A binder for this site on a bacterial alpha/beta hydrolase has to solve two chemical problems at once. It must satisfy the backbone hydrogen-bonding groups along an exposed strand, and it must cover the largely nonpolar helices nearby while accommodating the charged residues scattered among them. All structures and binding outcomes described here are computational predictions, not measurements.

The target sequence is: MLCAPRCFRYAALCWAVATLDIDPGRVVVTGASAGGALAAAVTLMARDRGGPAISYQALVIPVIDDRCQTASMRQFVEAPLFGAREARLMWDRYLGTHGDRSNTSPYAAPGRAEDLVGLPPTFIQVGGLDPLRDEGIDYAVRLMASGVAVELYCAPGQHHGLAEYVRTMAQASSLYYASVAAAIA

The starting design, a 63-residue minibinder, is: MKFIEKTENPVPKDEPPPDFFFDEKGKVSFTIIVRLKKNGEIRILKVIIDKKGEITILQYVLD

A model of the two together, with the target as the first chain:
Amino acid sequence: MLCAPRCFRYAALCWAVATLDIDPGRVVVTGASAGGALAAAVTLMARDRGGPAISYQALVIPVIDDRCQTASMRQFVEAPLFGAREARLMWDRYLGTHGDRSNTSPYAAPGRAEDLVGLPPTFIQVGGLDPLRDEGIDYAVRLMASGVAVELYCAPGQHHGLAEYVRTMAQASSLYYASVAAAIA
Amino acid sequence: MKFIEKTENPVPKDEPPPDFFFDEKGKVSFTIIVRLKKNGEIRILKVIIDKKGEITILQYVLD
């Protein structure tokens, strides 16, 4: 069990704000895959600790639910680059063999966070053939239910990782960049 | 994007390193994007951590 907060991400945010003399209303945190977990965790930490305000978070195909029990995880067990088998292995490597995953910290697995009130406006992108599809969608729905403004895009036909030269990938990238650009403007 | 600088270990090492999702080079990252007060410059910080808990921040300017 990882009881200690995942502080390097939060410390990096604090360092950036302290070092760069930033506009406090213009802070975006973003990440893809495992980096999406880090981005979502730092966003939760900033809210919980009253830290530097984050004005927007952008989560691309995020890995956030260590329970691995969604329909998409059951459907996409084996996939070209990354399937549910790989996702379970990654969580096992991260969380170790402590056996009792009922107590996983939301700072390790943001999908476990029970209270999403006060989190910043959020962009979430998932792949339609991605084992992680449903955990990203679930997080988006729960954010909306908590009053958070959410943009959600599910790219049809996209596996986890890069879908080479697929038209839906170009649309997803356009939406991501437009949302991030608006948030930092 | 224009690369500005690389900063190694800007945060204290007394924080536990994440044992988390490392790639084949033993690294994991996320990104912080900020706007500077003085000139409105958009600064992009890629925050990278390795298996030893060493943190590297790569900074870029968005032109």

The binder's second strand pairs with the target through backbone hydrogen bonds, T31 to target T30 and I33 to target V28, while binder R35 and K37 extend the pairing along the target loop from D21 to R26. Binder F20 and F21, on a long loop, lie against target A34 and W91, and the third and fourth strands cover the helix bearing target F8 and W15. Each round modifies the baseline, the best design so far, and is judged against it.

Round 1 introduces E15P+F30Y, which is predicted to be harmless but no improvement, so the baseline stands. Binder Y30 keeps the phenylalanine's contacts with target R9, V29 and L38, reaches V42 and adds a hydrogen bond to the R9 backbone. Binder P15 only grazes target R6. There seems to be room for a hydroxyl at position 30, though it brings no net gain in this pairing.

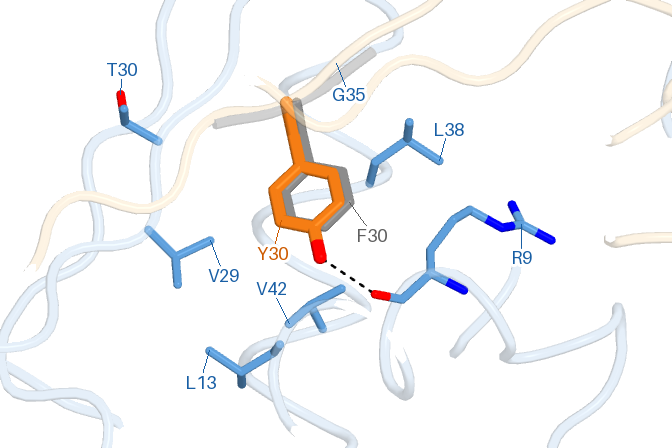
Binder F30Y beside target R9, V29, L38 and V42, with the old side chain in gray, the new one in orange and target residues in blue. The close-ups each come from a single predicted structure, whose polar contacts are dashed; the text goes by what most predictions agree on, which may be fewer bonds.

In round 2, F20Y+F30M+L36Y+I55F is predicted to weaken binding. Binder Y20 retains target L38 and Y94 but loses A34, A37 and W91, perhaps because its hydroxyl suits that nonpolar recess poorly. Binder M30 exchanges target V29 for V42, while binder Y36 and F55 add contacts with target I22 and A12, respectively. No single substitution can be blamed.

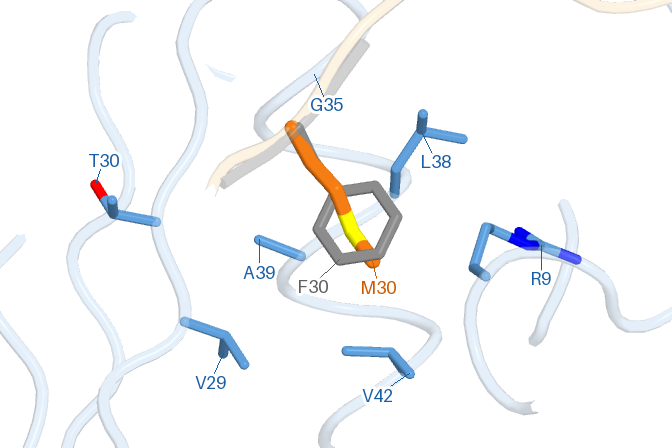
Binder F30M among target R9, V29, L38, A39 and V42.

With P18V+D19N+L45K+Q59E in round 3, computed binding goes down. The pose shifts, and binder V18 meets target A32 while N19 and E59 find no stable partner. On the third strand, binder K45 keeps target L20 but loses A16. A charge beside this nonpolar patch is a plausible cost, as is the loss of the proline's rigidity in the loop.

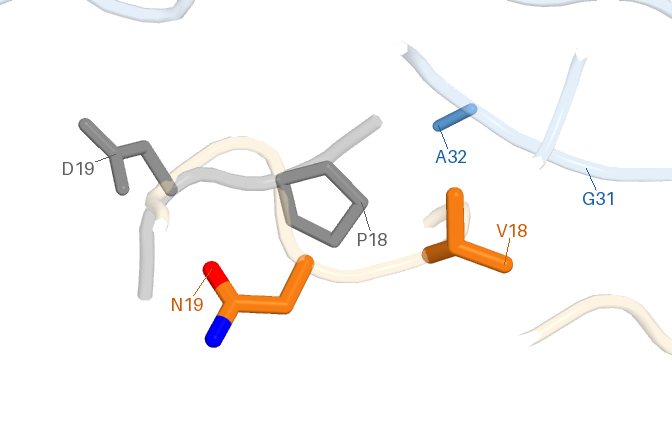
Binder P18V+D19N near target G31 and A32, with the old binder superimposed on the new pose.

Round 4 tests E15R+P18H+S29G+Q59Y, and computed binding again falls. Binder Y59 settles against target L20, but R15 only brushes target Y177, H18 has no lasting contact and G29 remains marginal. Elsewhere the binder releases target A11 and A16. These contacts offer no clear explanation.

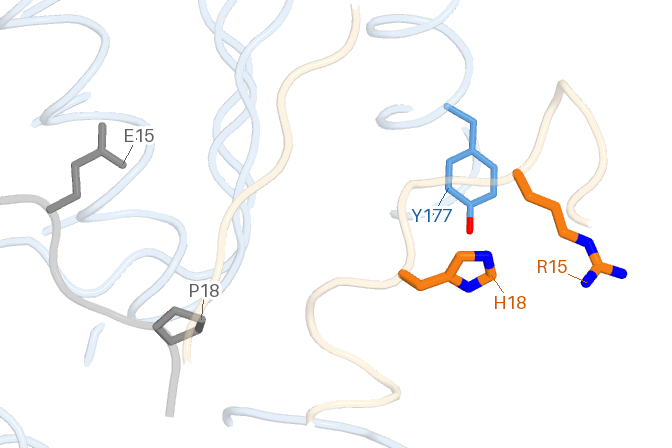
Binder P18H+E15R and target Y177, with the old binder superimposed on the new pose.

The pair I33F+R35W, in round 5, is predicted to be harmful. Binder F33 preserves its backbone bond to target V28 and spreads onto T30 and V180. Binder W35 removes a like-charge approach to target R26, but also loses the backbone bond to that residue and the contact with A185. Intact backbone pairing may matter more here than added aromatic surface.

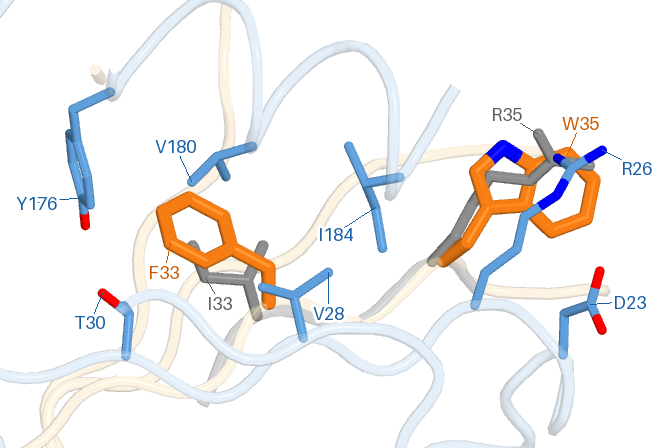
Binder R35W+I33F alongside target D23, R26, V28, T30, V180 and I184.

Round 6 brings T7Y+F20D+V28I+F30M, which is predicted to strengthen binding and becomes the baseline. Binder Y7 rests against target W15, which the threonine hardly reached. Binder D20 gives up the phenylalanine's nonpolar contacts to lie by target M90 and form a salt bridge with R93. The slightly larger binder I28 adds target A34 to its contact with L38, and binder M30 holds target R9 and L38. Credit belongs to the set, particularly since F30M was also part of the decline in round 2.

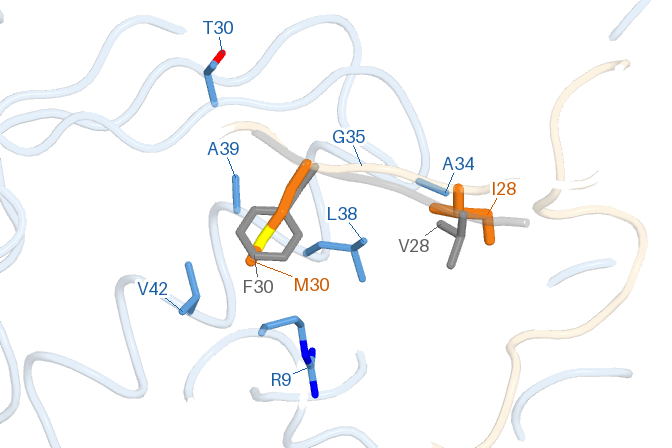
Binder F30M+V28I against target R9, A34, G35 and L38.

In round 7, D14E+S29I makes computed binding go up, and both substitutions are carried forward. Binder E14, a methylene longer than aspartate, keeps the hydrogen bond to the backbone of target F8 and also reaches C7. Binder I29 only skims target G31 and G35, but its neighbour M30 gains target A39 and V42, and binder P17 meets target Y94. Isoleucine favors strand geometry and may help to seat this segment, although its effect cannot be separated from that of E14.

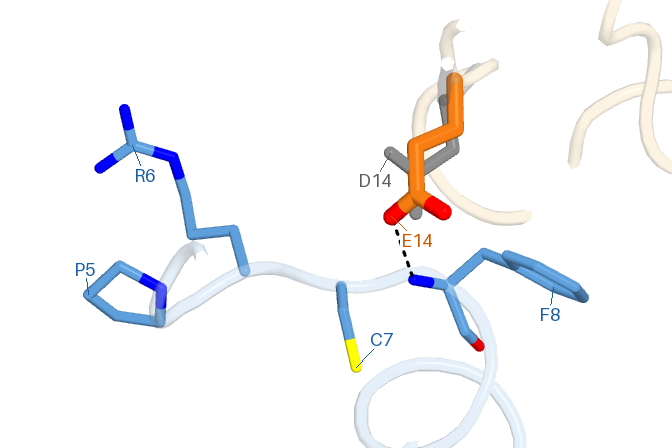
Binder D14E next to target P5, R6, C7 and F8.

Round 8 makes the substitutions Y7M+R35K, and weaker binding is predicted. Binder K35 reproduces the arginine's contacts, and binder M7 still touches target W15. However, binder P10 and V11 both lose W15, suggesting that the tyrosine may help to organize the loop around that indole.

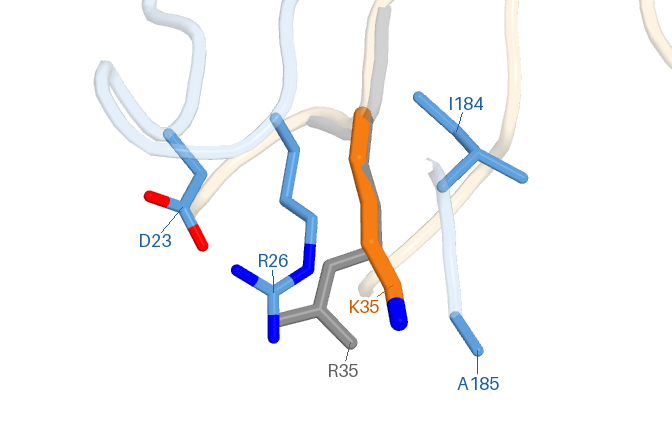
Binder R35K beside target D23, R26, I184 and A185.

For Y7H+P18F+M30R+R43I, in round 9, computed binding drops sharply. Binder R30 loses target A39 and V42 and places a positive charge in nonpolar surroundings near target R9, a likely penalty. Binder F18 reaches target W91 and Y94 as binder F21 loses both, so the rings may be competing for space. Binder H7 stays on target W15, and binder I43 gains target L20.

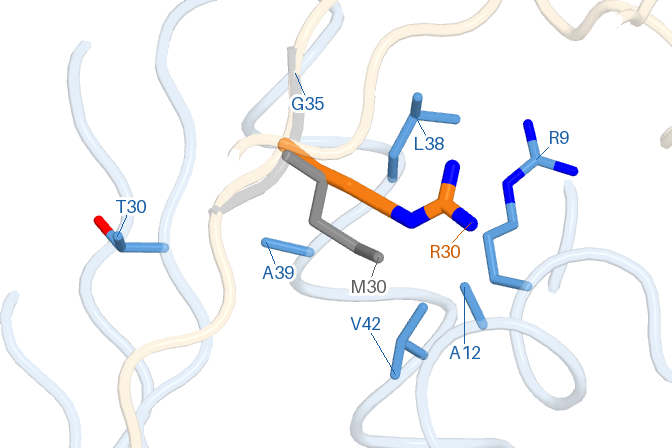
Binder M30R among target R9, L38, A39 and V42.

Round 10 pairs P17E+K37R and is predicted to be very harmful. Binder E17 abandons the proline's contact with target Y94, and nearby binder D20 loses target M90. Binder R37 preserves the salt bridge and backbone bond to target D21, trading nonpolar contact with I22 for a hydrogen bond to its backbone. A loosened proline-rich loop is the more plausible cause, but neither substitution is tested alone.

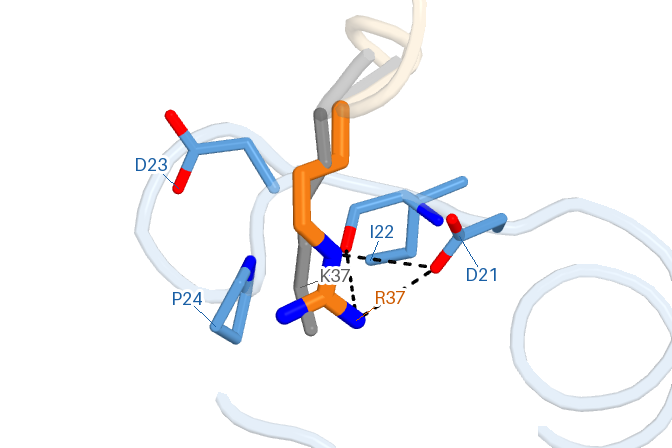
Binder K37R along target D21, I22, D23 and P24.

In round 11, I57L+Q59F is predicted to weaken binding greatly. On the fourth strand, binder L57 leaves target W15 and merely grazes A12, while binder F59 takes up contact with the indole. Binder P10 and V11 lose W15 as well. The new ring apparently cannot replace the closely fitted group it disturbs.

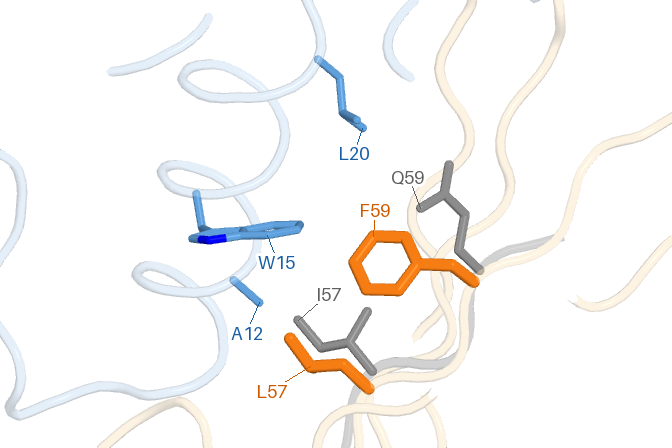
Binder I57L+Q59F near target A12, W15 and L20.

Round 12 combines F21A+R35P+K37L+Q59A, and computed binding goes far down. Binder A21 retains only target M90 from the phenylalanine's pocket. Binder P35, which has no amide hydrogen to donate, loses the backbone bond to target R26, and binder L37 forfeits the salt bridge to target D21. Binder A59 gives up only a faint contact, so the other substitutions are the likelier causes.

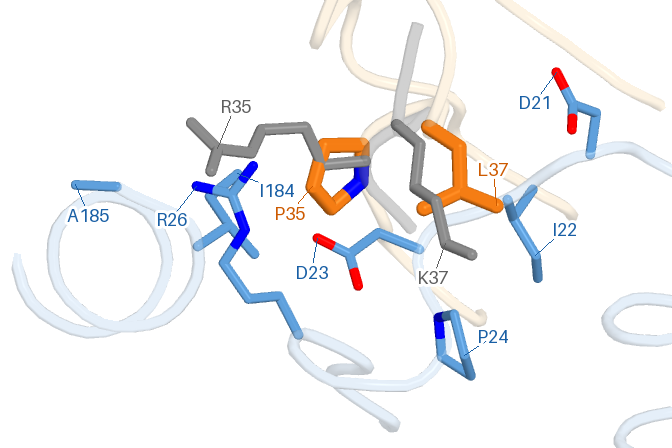
Binder R35P+K37L beside target D21, D23, P24, R26 and I184.

With F21M+I28W in round 13, a large loss of binding is predicted. Binder M21 makes no persistent contact, and binder D20 parts from target M90 and R93. Binder W28 keeps target A34 and L38 and extends to Y94, formerly a partner of binder F21. The bulky indole may crowd out the loop, or methionine may simply anchor it poorly.

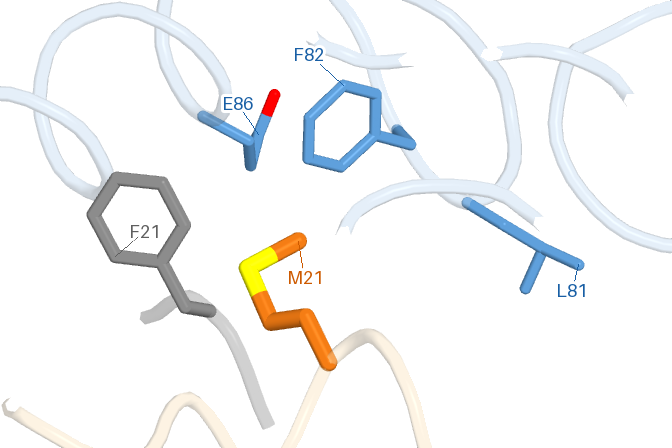
Binder F21M with target L81, F82 and E86, the old binder superimposed on the new pose.

Round 14 applies Y7A+I28R+R35Y+I55K, and computed binding falls steeply. Binder R28 leaves target A34 and L38, probably because its charge is unsuited to them. The pose shifts, and binder Y35 bonds to the backbone of target V28 instead of D23 and R26, indicating a slip in strand register. Binder A7 and K55 still touch target W15 and F8, respectively.

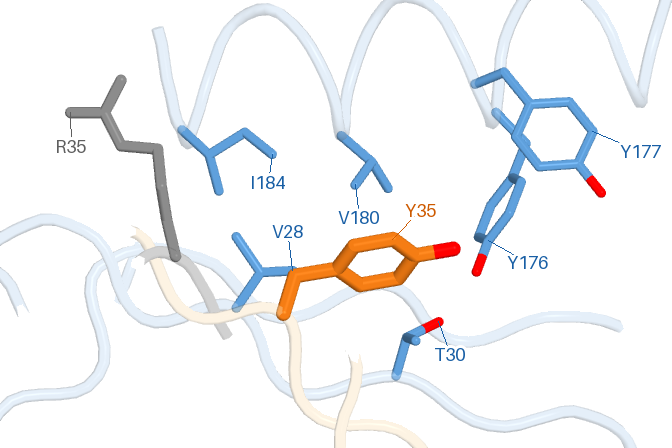
Binder R35Y by target V28, T30, V180 and I184, with the old binder superimposed on the new pose.

In round 15, F21L+Q59N is predicted to be harmful. Binder N59 remains as peripheral as the glutamine, whereas binder L21 keeps target A34 and M90 but loses W91 and Y94. Alanine and methionine also miss these rings, which suggests that position 21 needs the reach and flat face of phenylalanine.

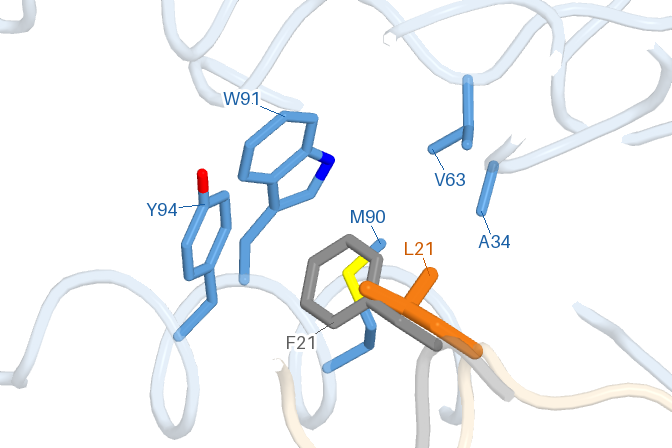
Binder F21L among target A34, V63, M90, W91 and Y94.

Round 16 introduces P17L+D20L+I29S+M30E, and computed binding goes down by a wide margin. Binder L20 cannot form the salt bridge to target R93. Binder E30 hydrogen-bonds to the backbone of target A39 but loses V42, and desolvating a carboxylate there is probably costly. Binder L17 keeps target Y94, and binder S29 has little contact. A new salt bridge from binder E14 to target R9 does not compensate.

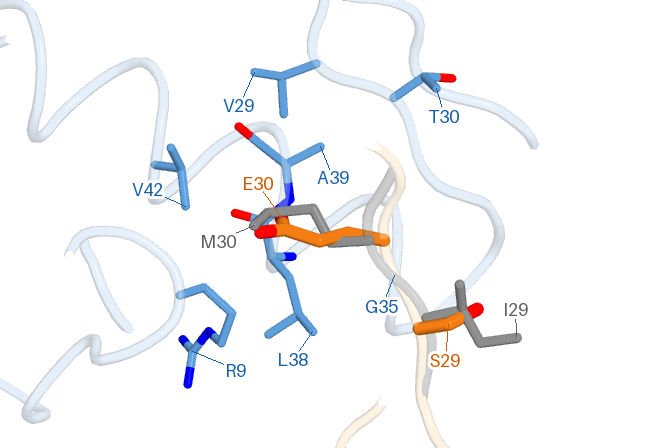
Binder M30E+I29S near target R9, G35, L38, A39 and V42.

The best design is therefore that of round 7, carrying T7Y+D14E+F20D+V28I+S29I+F30M. It is predicted to bind far more strongly than the starting design, with a confidently modelled interface.

Its sequence is: MKFIEKYENPVPKEEPPPDDFFDEKGKIIMTIIVRLKKNGEIRILKVIIDKKGEITILQYVLD

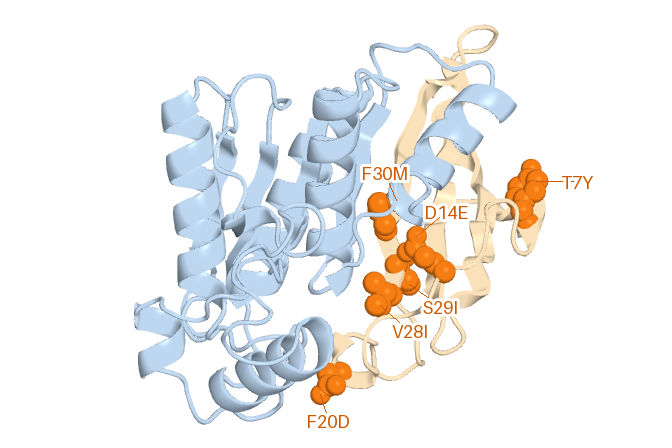
The final complex, with the target in pale blue, the binder in pale orange and side chains that differ from the start as orange spheres.

For this target, the predictions favor a binder that keeps its backbone pairing in register through positions 31, 33, 35 and 37, with arginine at 35 and lysine at 37 beside target D21. Around that strand they favor phenylalanine at 21 against target W91 and Y94, a medium-sized aliphatic residue at 28, and an uncharged, largely nonpolar side chain at 30 over target L38. Target W15 is best enclosed by binder Y7, P10, V11 and I57. In the loop, the favored arrangement retains prolines at 17 and 18, with glutamate at 14 by the target F8 backbone and aspartate at 20 facing target R93. The predictions disfavor charge at binder positions 28, 30 and 45, a nonaromatic residue at 21, and added bulk that displaces existing contacts. Because the substitutions always come in groups, these preferences remain inferences from their combined effects.